Antibody mutations against an HPt domain-containing protein

The surface this antibody Fv covers is almost entirely helical, with nonpolar side chains set among many charged ones. It belongs to an HPt domain-containing protein from Fibrobacter intestinalis, and the sequence shown may be just one domain. Every structure and outcome here is computed, not measured.

Target sequence: MLSLLERFLNKFAADRSIYEQLVKSLAEKDAKGALAASHSLKGMTANLSMLKLSELFARQVAFFRTDRFEEASAMMPEIDDEFHRMIVLIEE

Starting design: VH: EVQLVESGGGLVQPGRSLTLSCGASGFTFSKNSMHWVRQAPGKGLEWVSGISYHRNDTGYADSVKGRFIISRDNAKNSLYLHMRSLTAEDTALYYCAKDLFEYRSGPMLFGYWGQGTLVTVSS VL: QSVLTQPPSVSAAPGQKVAISCSGSTSKLRIRPISWYQQFPGTAPKLLLYDNNKRPSGIPDRFSGSKSGTSATLGITGLQTGDEAVYFCSTVDHRLKIALFGGGTKLTVL

Co-folded model of the target and the binder:
Amino acid sequence: MLSLLERFLNKFAADRSIYEQLVKSLAEKDAKGALAASHSLKGMTANLSMLKLSELFARQVAFFRTDRFEEASAMMPEIDDEFHRMIVLIEE
Amino acid sequence: EVQLVESGGGLVQPGRSLTLSCGASGFTFSKNSMHWVRQAPGKGLEWVSGISYHRNDTGYADSVKGRFIISRDNAKNSLYLHMRSLTAEDTALYYCAKDLFEYRSGPMLFGYWGQGTLVTVSS
Amino acid sequence: QSVLTQPPSVSAAPGQKVAISCSGSTSKLRIRPISWYQQFPGTAPKLLLYDNNKRPSGIPDRFSGSKSGTSATLGITGLQTGDEAVYFCSTVDHRLKIALFGGGTKLTVL
Repeated sequence: MLSLLERFLNKFAADRSIYEQLVKSLAEKDAKGALAASHSLKGMTANLSMLKLSELFARQVAFFRTDRFEEASAMMPEIDDEFHRMIVLIEE
Repeated sequence: EVQLVESGGGLVQPGRSLTLSCGASGFTFSKNSMHWVRQAPGKGLEWVSGISYHRNDTGYADSVKGRFIISRDNAKNSLYLHMRSLTAEDTALYYCAKDLFEYRSGPMLFGYWGQGTLVTVSS
Repeated sequence: QSVLTQPPSVSAAPGQKVAISCSGSTSKLRIRPISWYQQFPGTAPKLLLYDNNKRPSGIPDRFSGSKSGTSATLGITGLQTGDEAVYFCSTVDHRLKIALFGGGTKLTVL
């Protein structure tokens, strides 16, 4: 139990760093950087069994890959809401 | 260019009320979480209150909870702080602050700041 | 509630480097992001670093950050007299929806 929780927290810290990179890339209109970050987050959240987040990022990745940057960006209120919900749960 | 202009400060007697305003320009106001941060003379920074961009979720420091109300009017690009039951401990320069990025309700990042409006609570 | 502790002051000569610490009283600081702000006398604070070590546009790379466990560090290399300011660390408590500042560290460049 101790090492499991510790490993989860470390992986979540890495998720947070990539999430910040996603937000930065969107603000800079960097579609390539945003796709890379979103794709990494899809895999990392699936690894942590955060299935709703992983599904949201999969949809966002699909928008980026079909050159639909504005639609990918418009997902951010939903993604932010779910990511914040996970942060609150983890802080318990 | 991001601009945040606070107003409404002044000298007020203890127990009275005051409303601060922050006029915003140079960014899409409705997509940004907004905050009030204060600094008493010669003291450090104290976050006072914040309001999220999409759900109008609000947060308050314990020192002001129940007395202060944060609000926003997206049509007017304006942030407000309604302060009631003021005490000498509320004397400070009040800054309006914008989150660094759009669509952020989690980490509180004070990326842009106004110049502040001074509130003095004295009899 | 959490407290962020900073030394009240640090000093170093021009050209040297300095480290400013920020330590938390709770183990939850391991997962909470740390940001750093610079404040010159009579001016509003300015964001230097966020998410422990990320620089906003316009912040030179001689400002750096790290976090280990419940302690964070702001590093400044190549000190200039213009770096003389107060430096605040900050974090959030997402459950309580509050932000916290450390007490600030006054940097003197001698």

H: and L: mark the antibody's heavy and light chains, and residues without a prefix belong to the target. Numbering runs sequentially along each chain. Each variant is built on and compared with the current lead, initially the starting design.

1. Q: What does L:K97→R do in CDR-L3? A: It is far superior by the score and becomes the current lead. The starting design cannot be placed reliably on the target, whereas the variant docks with L:R97 against H84. Arginine's flat guanidinium group may suit the histidine ring better than lysine's amine, though there are no dependable earlier contacts to compare.

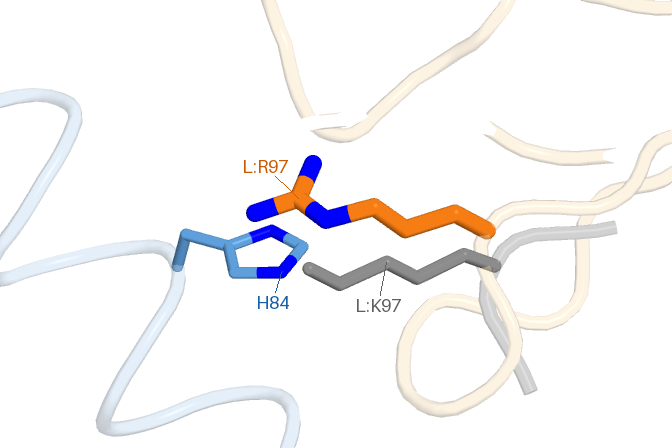
L:K97→R beside H84, with the old side chain in gray, the new one in orange and the target in blue. The close-ups each come from a single predicted structure, whose polar contacts are dashed; the text counts only contacts that most of the models share.

2. Q: How does H:R104→I fare in CDR-H3? A: It is predicted to boost binding and is carried forward. The arginine forms a salt bridge with E20 and rests on V23; isoleucine gives up the bridge and lies against both Y19 and V23. This patch seems to prefer nonpolar packing. Elsewhere, a few contacts lapse, while H:H54 reaches P77 and hydrogen-bonds to D80.

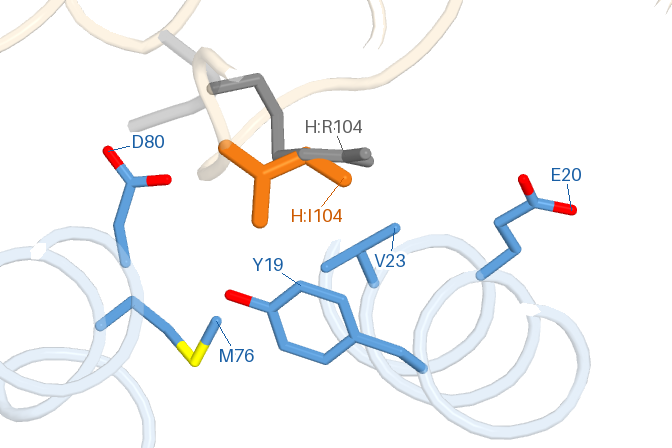
H:R104→I among Y19, E20, V23, M76 and D80.

3. Q: What follows from H:Y53→E/H:D57→L/H:Y103→L? A: The set is predicted to be severely damaging and is dropped. In the current lead, H:Y103 sits against V23, L26, A27 and M76, H:Y53 grazes M76, P77 and D80, and H:D57 lies near the like-charged D81. The variant has no reliable placement. Losing two aromatic rings may outweigh any relief of repulsion, but the effects cannot be separated.

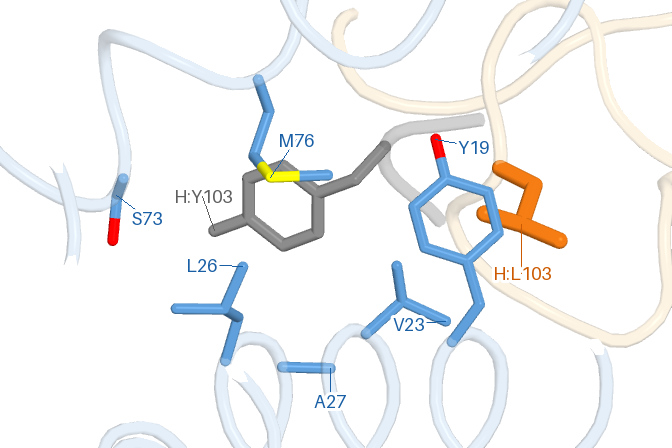
H:Y103→L overlaid on the current lead's pose, near V23, L26, A27 and M76.

4. Q: How does H:F101→K/H:S105→I/L:I31→F compare? A: By the score it is far inferior, so the current lead stays. Beforehand, H:F101 covers E20, V23 and K24, H:S105 hydrogen-bonds to D80, and L:I31 nestles against L9, I90 and E91. Afterwards, the docking is uncertain. The added charge, the lost hydroxyl or the bulkier ring could each contribute.

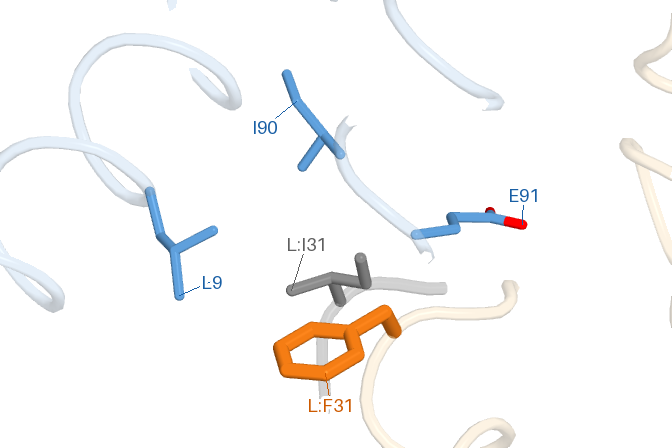
L:I31→F beside L9, I90 and E91.

5. Q: What does H:Y103→D do alone? A: It is predicted to diminish binding sharply and is not kept. Tyrosine's contacts with V23, L26, A27 and M76 give way to a faint touch on D80, and H:H54 loses its hydrogen bond to D80. A short, charged side chain probably cannot cover this nonpolar patch.

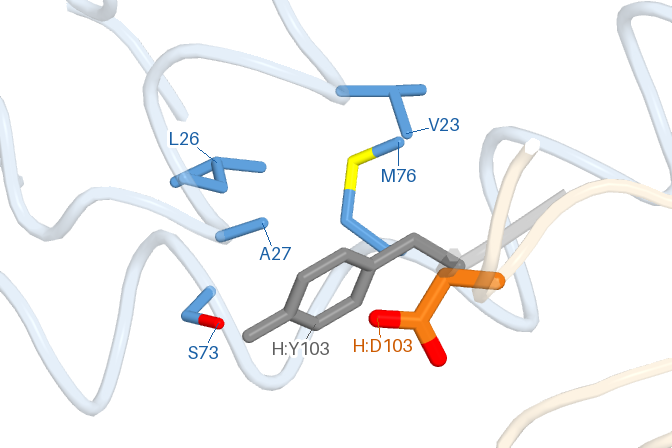
H:Y103→D with V23, L26, A27, S73 and M76.

6. Q: What comes of H:Y53→F/H:I104→P/L:I31→S? A: Predicted binding is greatly diminished, and the variant is set aside. No dependable arrangement replaces the one in which H:I104 meets Y19 and V23, and L:I31 meets L9, I90 and E91. Proline may distort CDR-H3, serine offers less nonpolar surface, and phenylalanine lacks the H:Y53 hydroxyl, but the cause is unresolved.

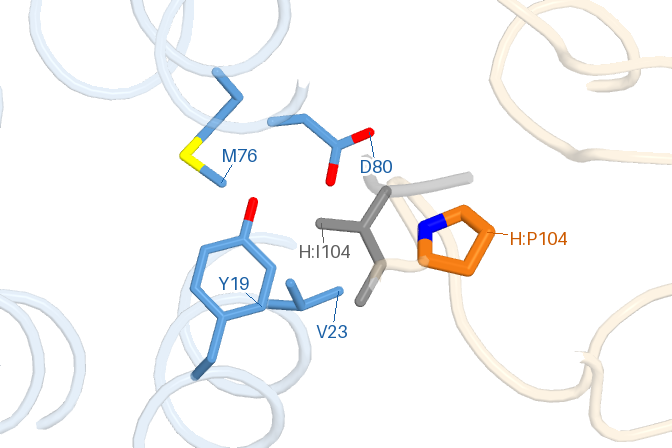
H:I104→P near Y19, V23, M76 and D80.

7. Q: What is the effect of L:I31→V in CDR-L1? A: It is predicted to be tolerated, scoring about level with the current lead, which keeps its isoleucine. The smaller valine retains E91 but loses L9 and I90. New contacts from L:Y50 to E20 and from L:H94 to H84 may compensate.

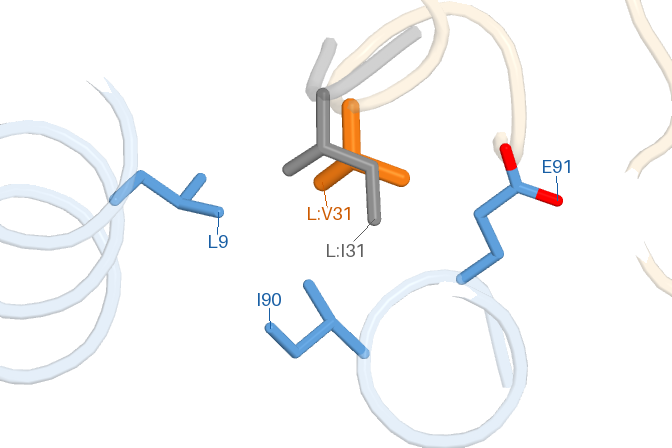
L:I31→V beside L9, I90 and E91.

8. Q: How does H:F101→I/H:Y103→F/L:H94→N fare? A: This variant is far inferior by the score and goes no further. H:I101 loses K24, while H:F103 keeps V23 and M76 but loses L26 and A27. L:N94 preserves the histidine's hydrogen bonds to H84 and E91 and adds packing against H84. Thinner CDR-H3 packing is thus a plausible cause, although no mutation is isolated.

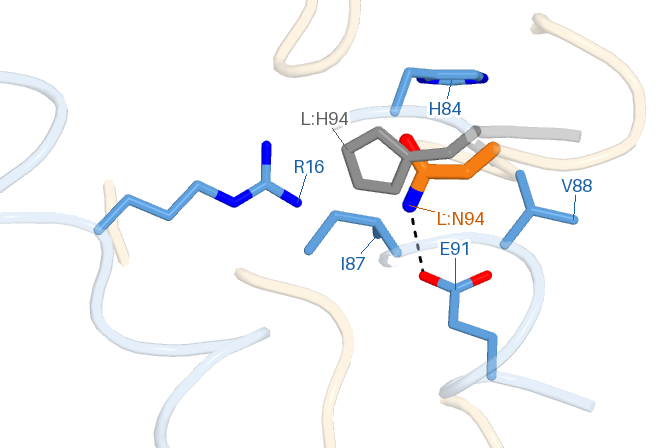
L:H94→N among R16, H84, I87, V88 and E91.

9. Q: What does H:Y53→A do in CDR-H2? A: It is predicted to be highly damaging, so the tyrosine stays. That ring only brushes M76, P77 and D80, and alanine makes no lasting contact, a difference too small to explain the result. Since H:F101 also loses V23 and H:Y103 loses L26, the tyrosine may help position CDR-H3.

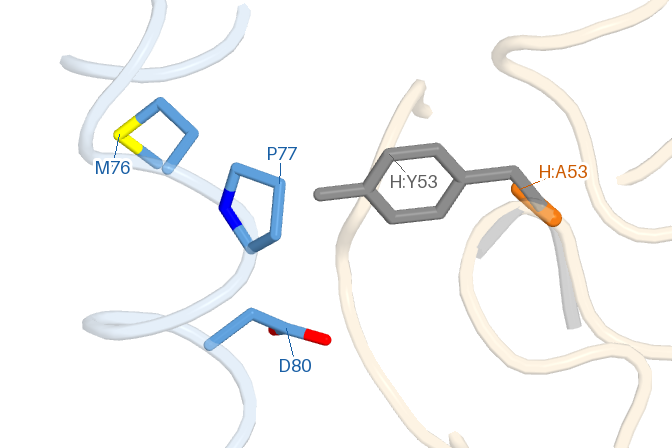
H:Y53→A near M76, P77 and D80.

10. Q: What follows from H:N32→T/H:L109→Y/L:R95→K? A: Together they are predicted to be advantageous, and all three enter the current lead. H:Y109 lies against E20 and hydrogen-bonds to it, where leucine makes no stable contact. L:K95 keeps V88 but gives up arginine's salt bridge with E92, and neither H:N32 nor H:T32 steadily touches the target. Meanwhile, H:M108 gains R16 and E20, and L:I31 gains a backbone hydrogen bond to R16. Tyrosine's reach and hydroxyl offer a likely explanation, but the credit belongs to the set.

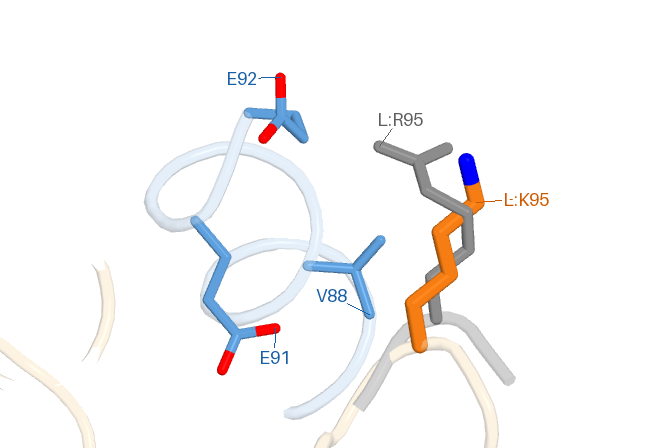
L:R95→K beside V88, E91 and E92.

11. Q: How does H:F101→L/L:R30→K/L:K95→Q compare? A: It proves far inferior by the score and is discarded. H:L101 keeps E20 and V23 and adds K24, L:Q95 still meets V88, and L:K30 loses only glancing contacts with E6 and L9. Packing between H:M108 and E20 and between L:R32 and E91 lapses, while H:Y53 gains a hydrogen bond to D80. These mixed changes do not explain so large a drop.

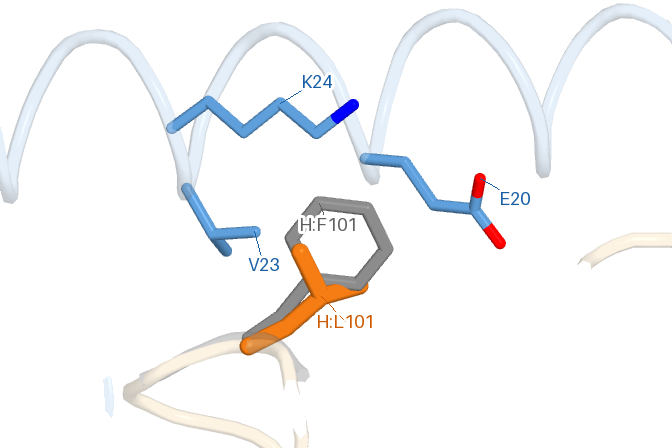
H:F101→L against E20, V23 and K24.

12. Q: What is the effect of H:Y103→R? A: It is predicted to diminish binding greatly, leaving the current lead unchanged. Arginine keeps L26 and M76 and adds a hydrogen bond to S73, but loses V23; the bond between H:H54 and D80 also disappears. As with aspartate, a charged group seems a poor substitute for tyrosine on this nonpolar patch.

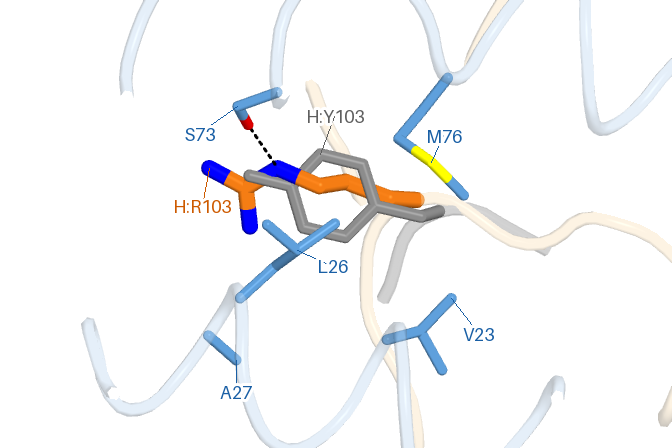
H:Y103→R with V23, L26, A27, S73 and M76.

13. Q: What does H:E102→K do in CDR-H3? A: The charge reversal is predicted to be severely damaging and is not adopted. Glutamate touches only A27, yet with lysine the antibody has no trustworthy placement. That contact hardly accounts for the result, so an effect on loop shape is possible.

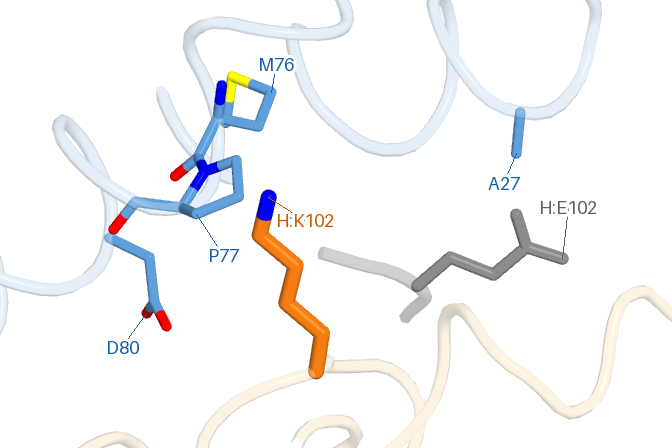
H:E102→K overlaid on the current lead's pose, with A27, M76, P77 and D80.

14. Q: How does H:H54→E fare in CDR-H2? A: It is inferior by the score, and the histidine remains. Both residues rest on P77, but glutamate loses the hydrogen bonds to D80 and D81. Its carboxylate cannot donate such bonds and probably repels the two aspartates.

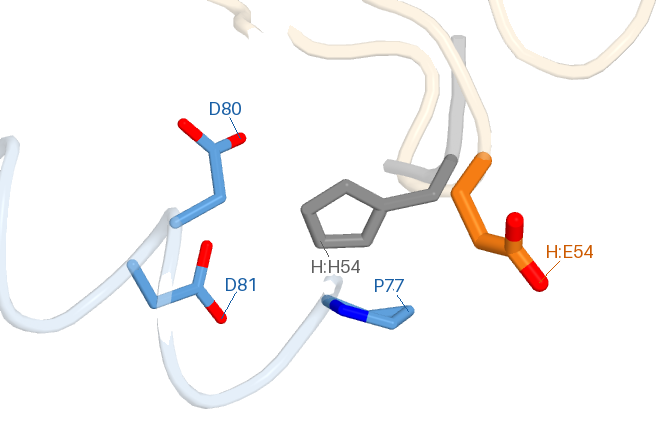
H:H54→E beside P77, D80 and D81.

15. Q: What comes of H:Y109→M/L:I31→L/L:K95→T? A: The combination is predicted to diminish binding and is not kept. H:M109 only skims E20, without tyrosine's hydrogen bond. L:L31 loses I90 and the backbone bond to R16, and L:T95 trades V88 for a hydrogen bond to E92. H:M108 also loses R16 and E20, so reduced contact with that pair may be responsible, though no single mutation can be blamed.

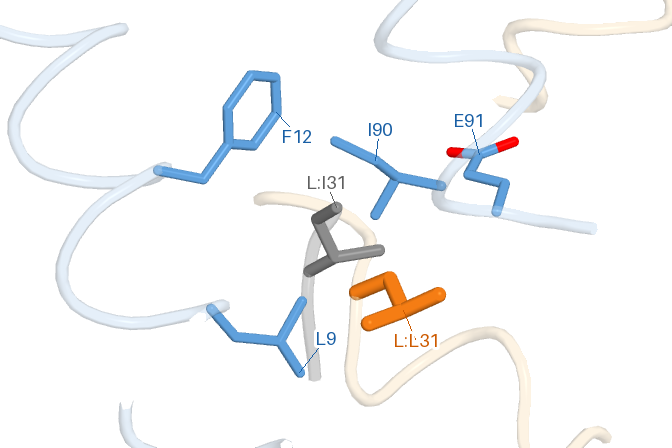
L:I31→L among L9, F12, I90 and E91.

The best design overall is variant 10, far superior to the start by the score and with a confidently predicted interface. It carries H:N32→T/H:R104→I/H:L109→Y/L:R95→K/L:K97→R.

Final design: VH: EVQLVESGGGLVQPGRSLTLSCGASGFTFSKTSMHWVRQAPGKGLEWVSGISYHRNDTGYADSVKGRFIISRDNAKNSLYLHMRSLTAEDTALYYCAKDLFEYISGPMYFGYWGQGTLVTVSS VL: QSVLTQPPSVSAAPGQKVAISCSGSTSKLRIRPISWYQQFPGTAPKLLLYDNNKRPSGIPDRFSGSKSGTSATLGITGLQTGDEAVYFCSTVDHKLRIALFGGGTKLTVL

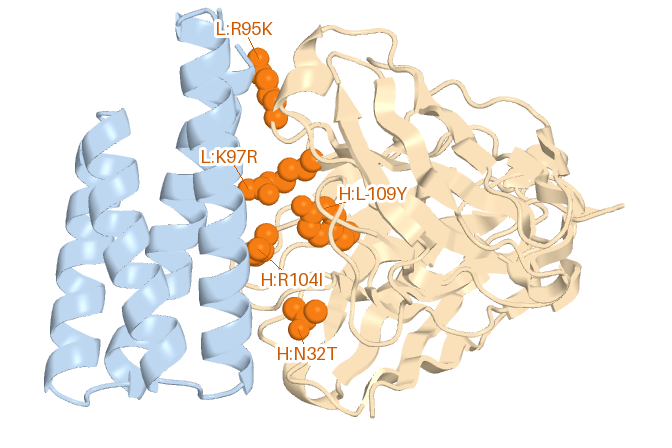
The whole final complex, with the target in pale blue, the antibody in pale orange and side chains that differ from the start as orange spheres.

The predictions favor a binder that covers the patch formed by Y19, V23, L26 and M76 with aromatic and nonpolar side chains. Single mutations support tyrosine at H:103 and isoleucine at H:104, while the case for phenylalanine at H:101 rests on combined changes.

Around that patch, the favored design offers hydrogen-bond donors and positive charges to acidic residues: H:H54 and H:S105 to D80, H:H54 and H:R55 to D81, and H:Y109 and L:K54 to E20. In the light chain, arginine is favored over lysine at L:97, against H84. L:H94 and L:R32 engage E91, L:D51 pairs with R16, and L:31 accepts either isoleucine or valine.

The predictions argue against a charged residue at H:103 and an acid at H:54. They also favor keeping H:Y53 and H:E102, where alanine and lysine, respectively, are predicted to be very damaging even though the original residues make little contact with the target.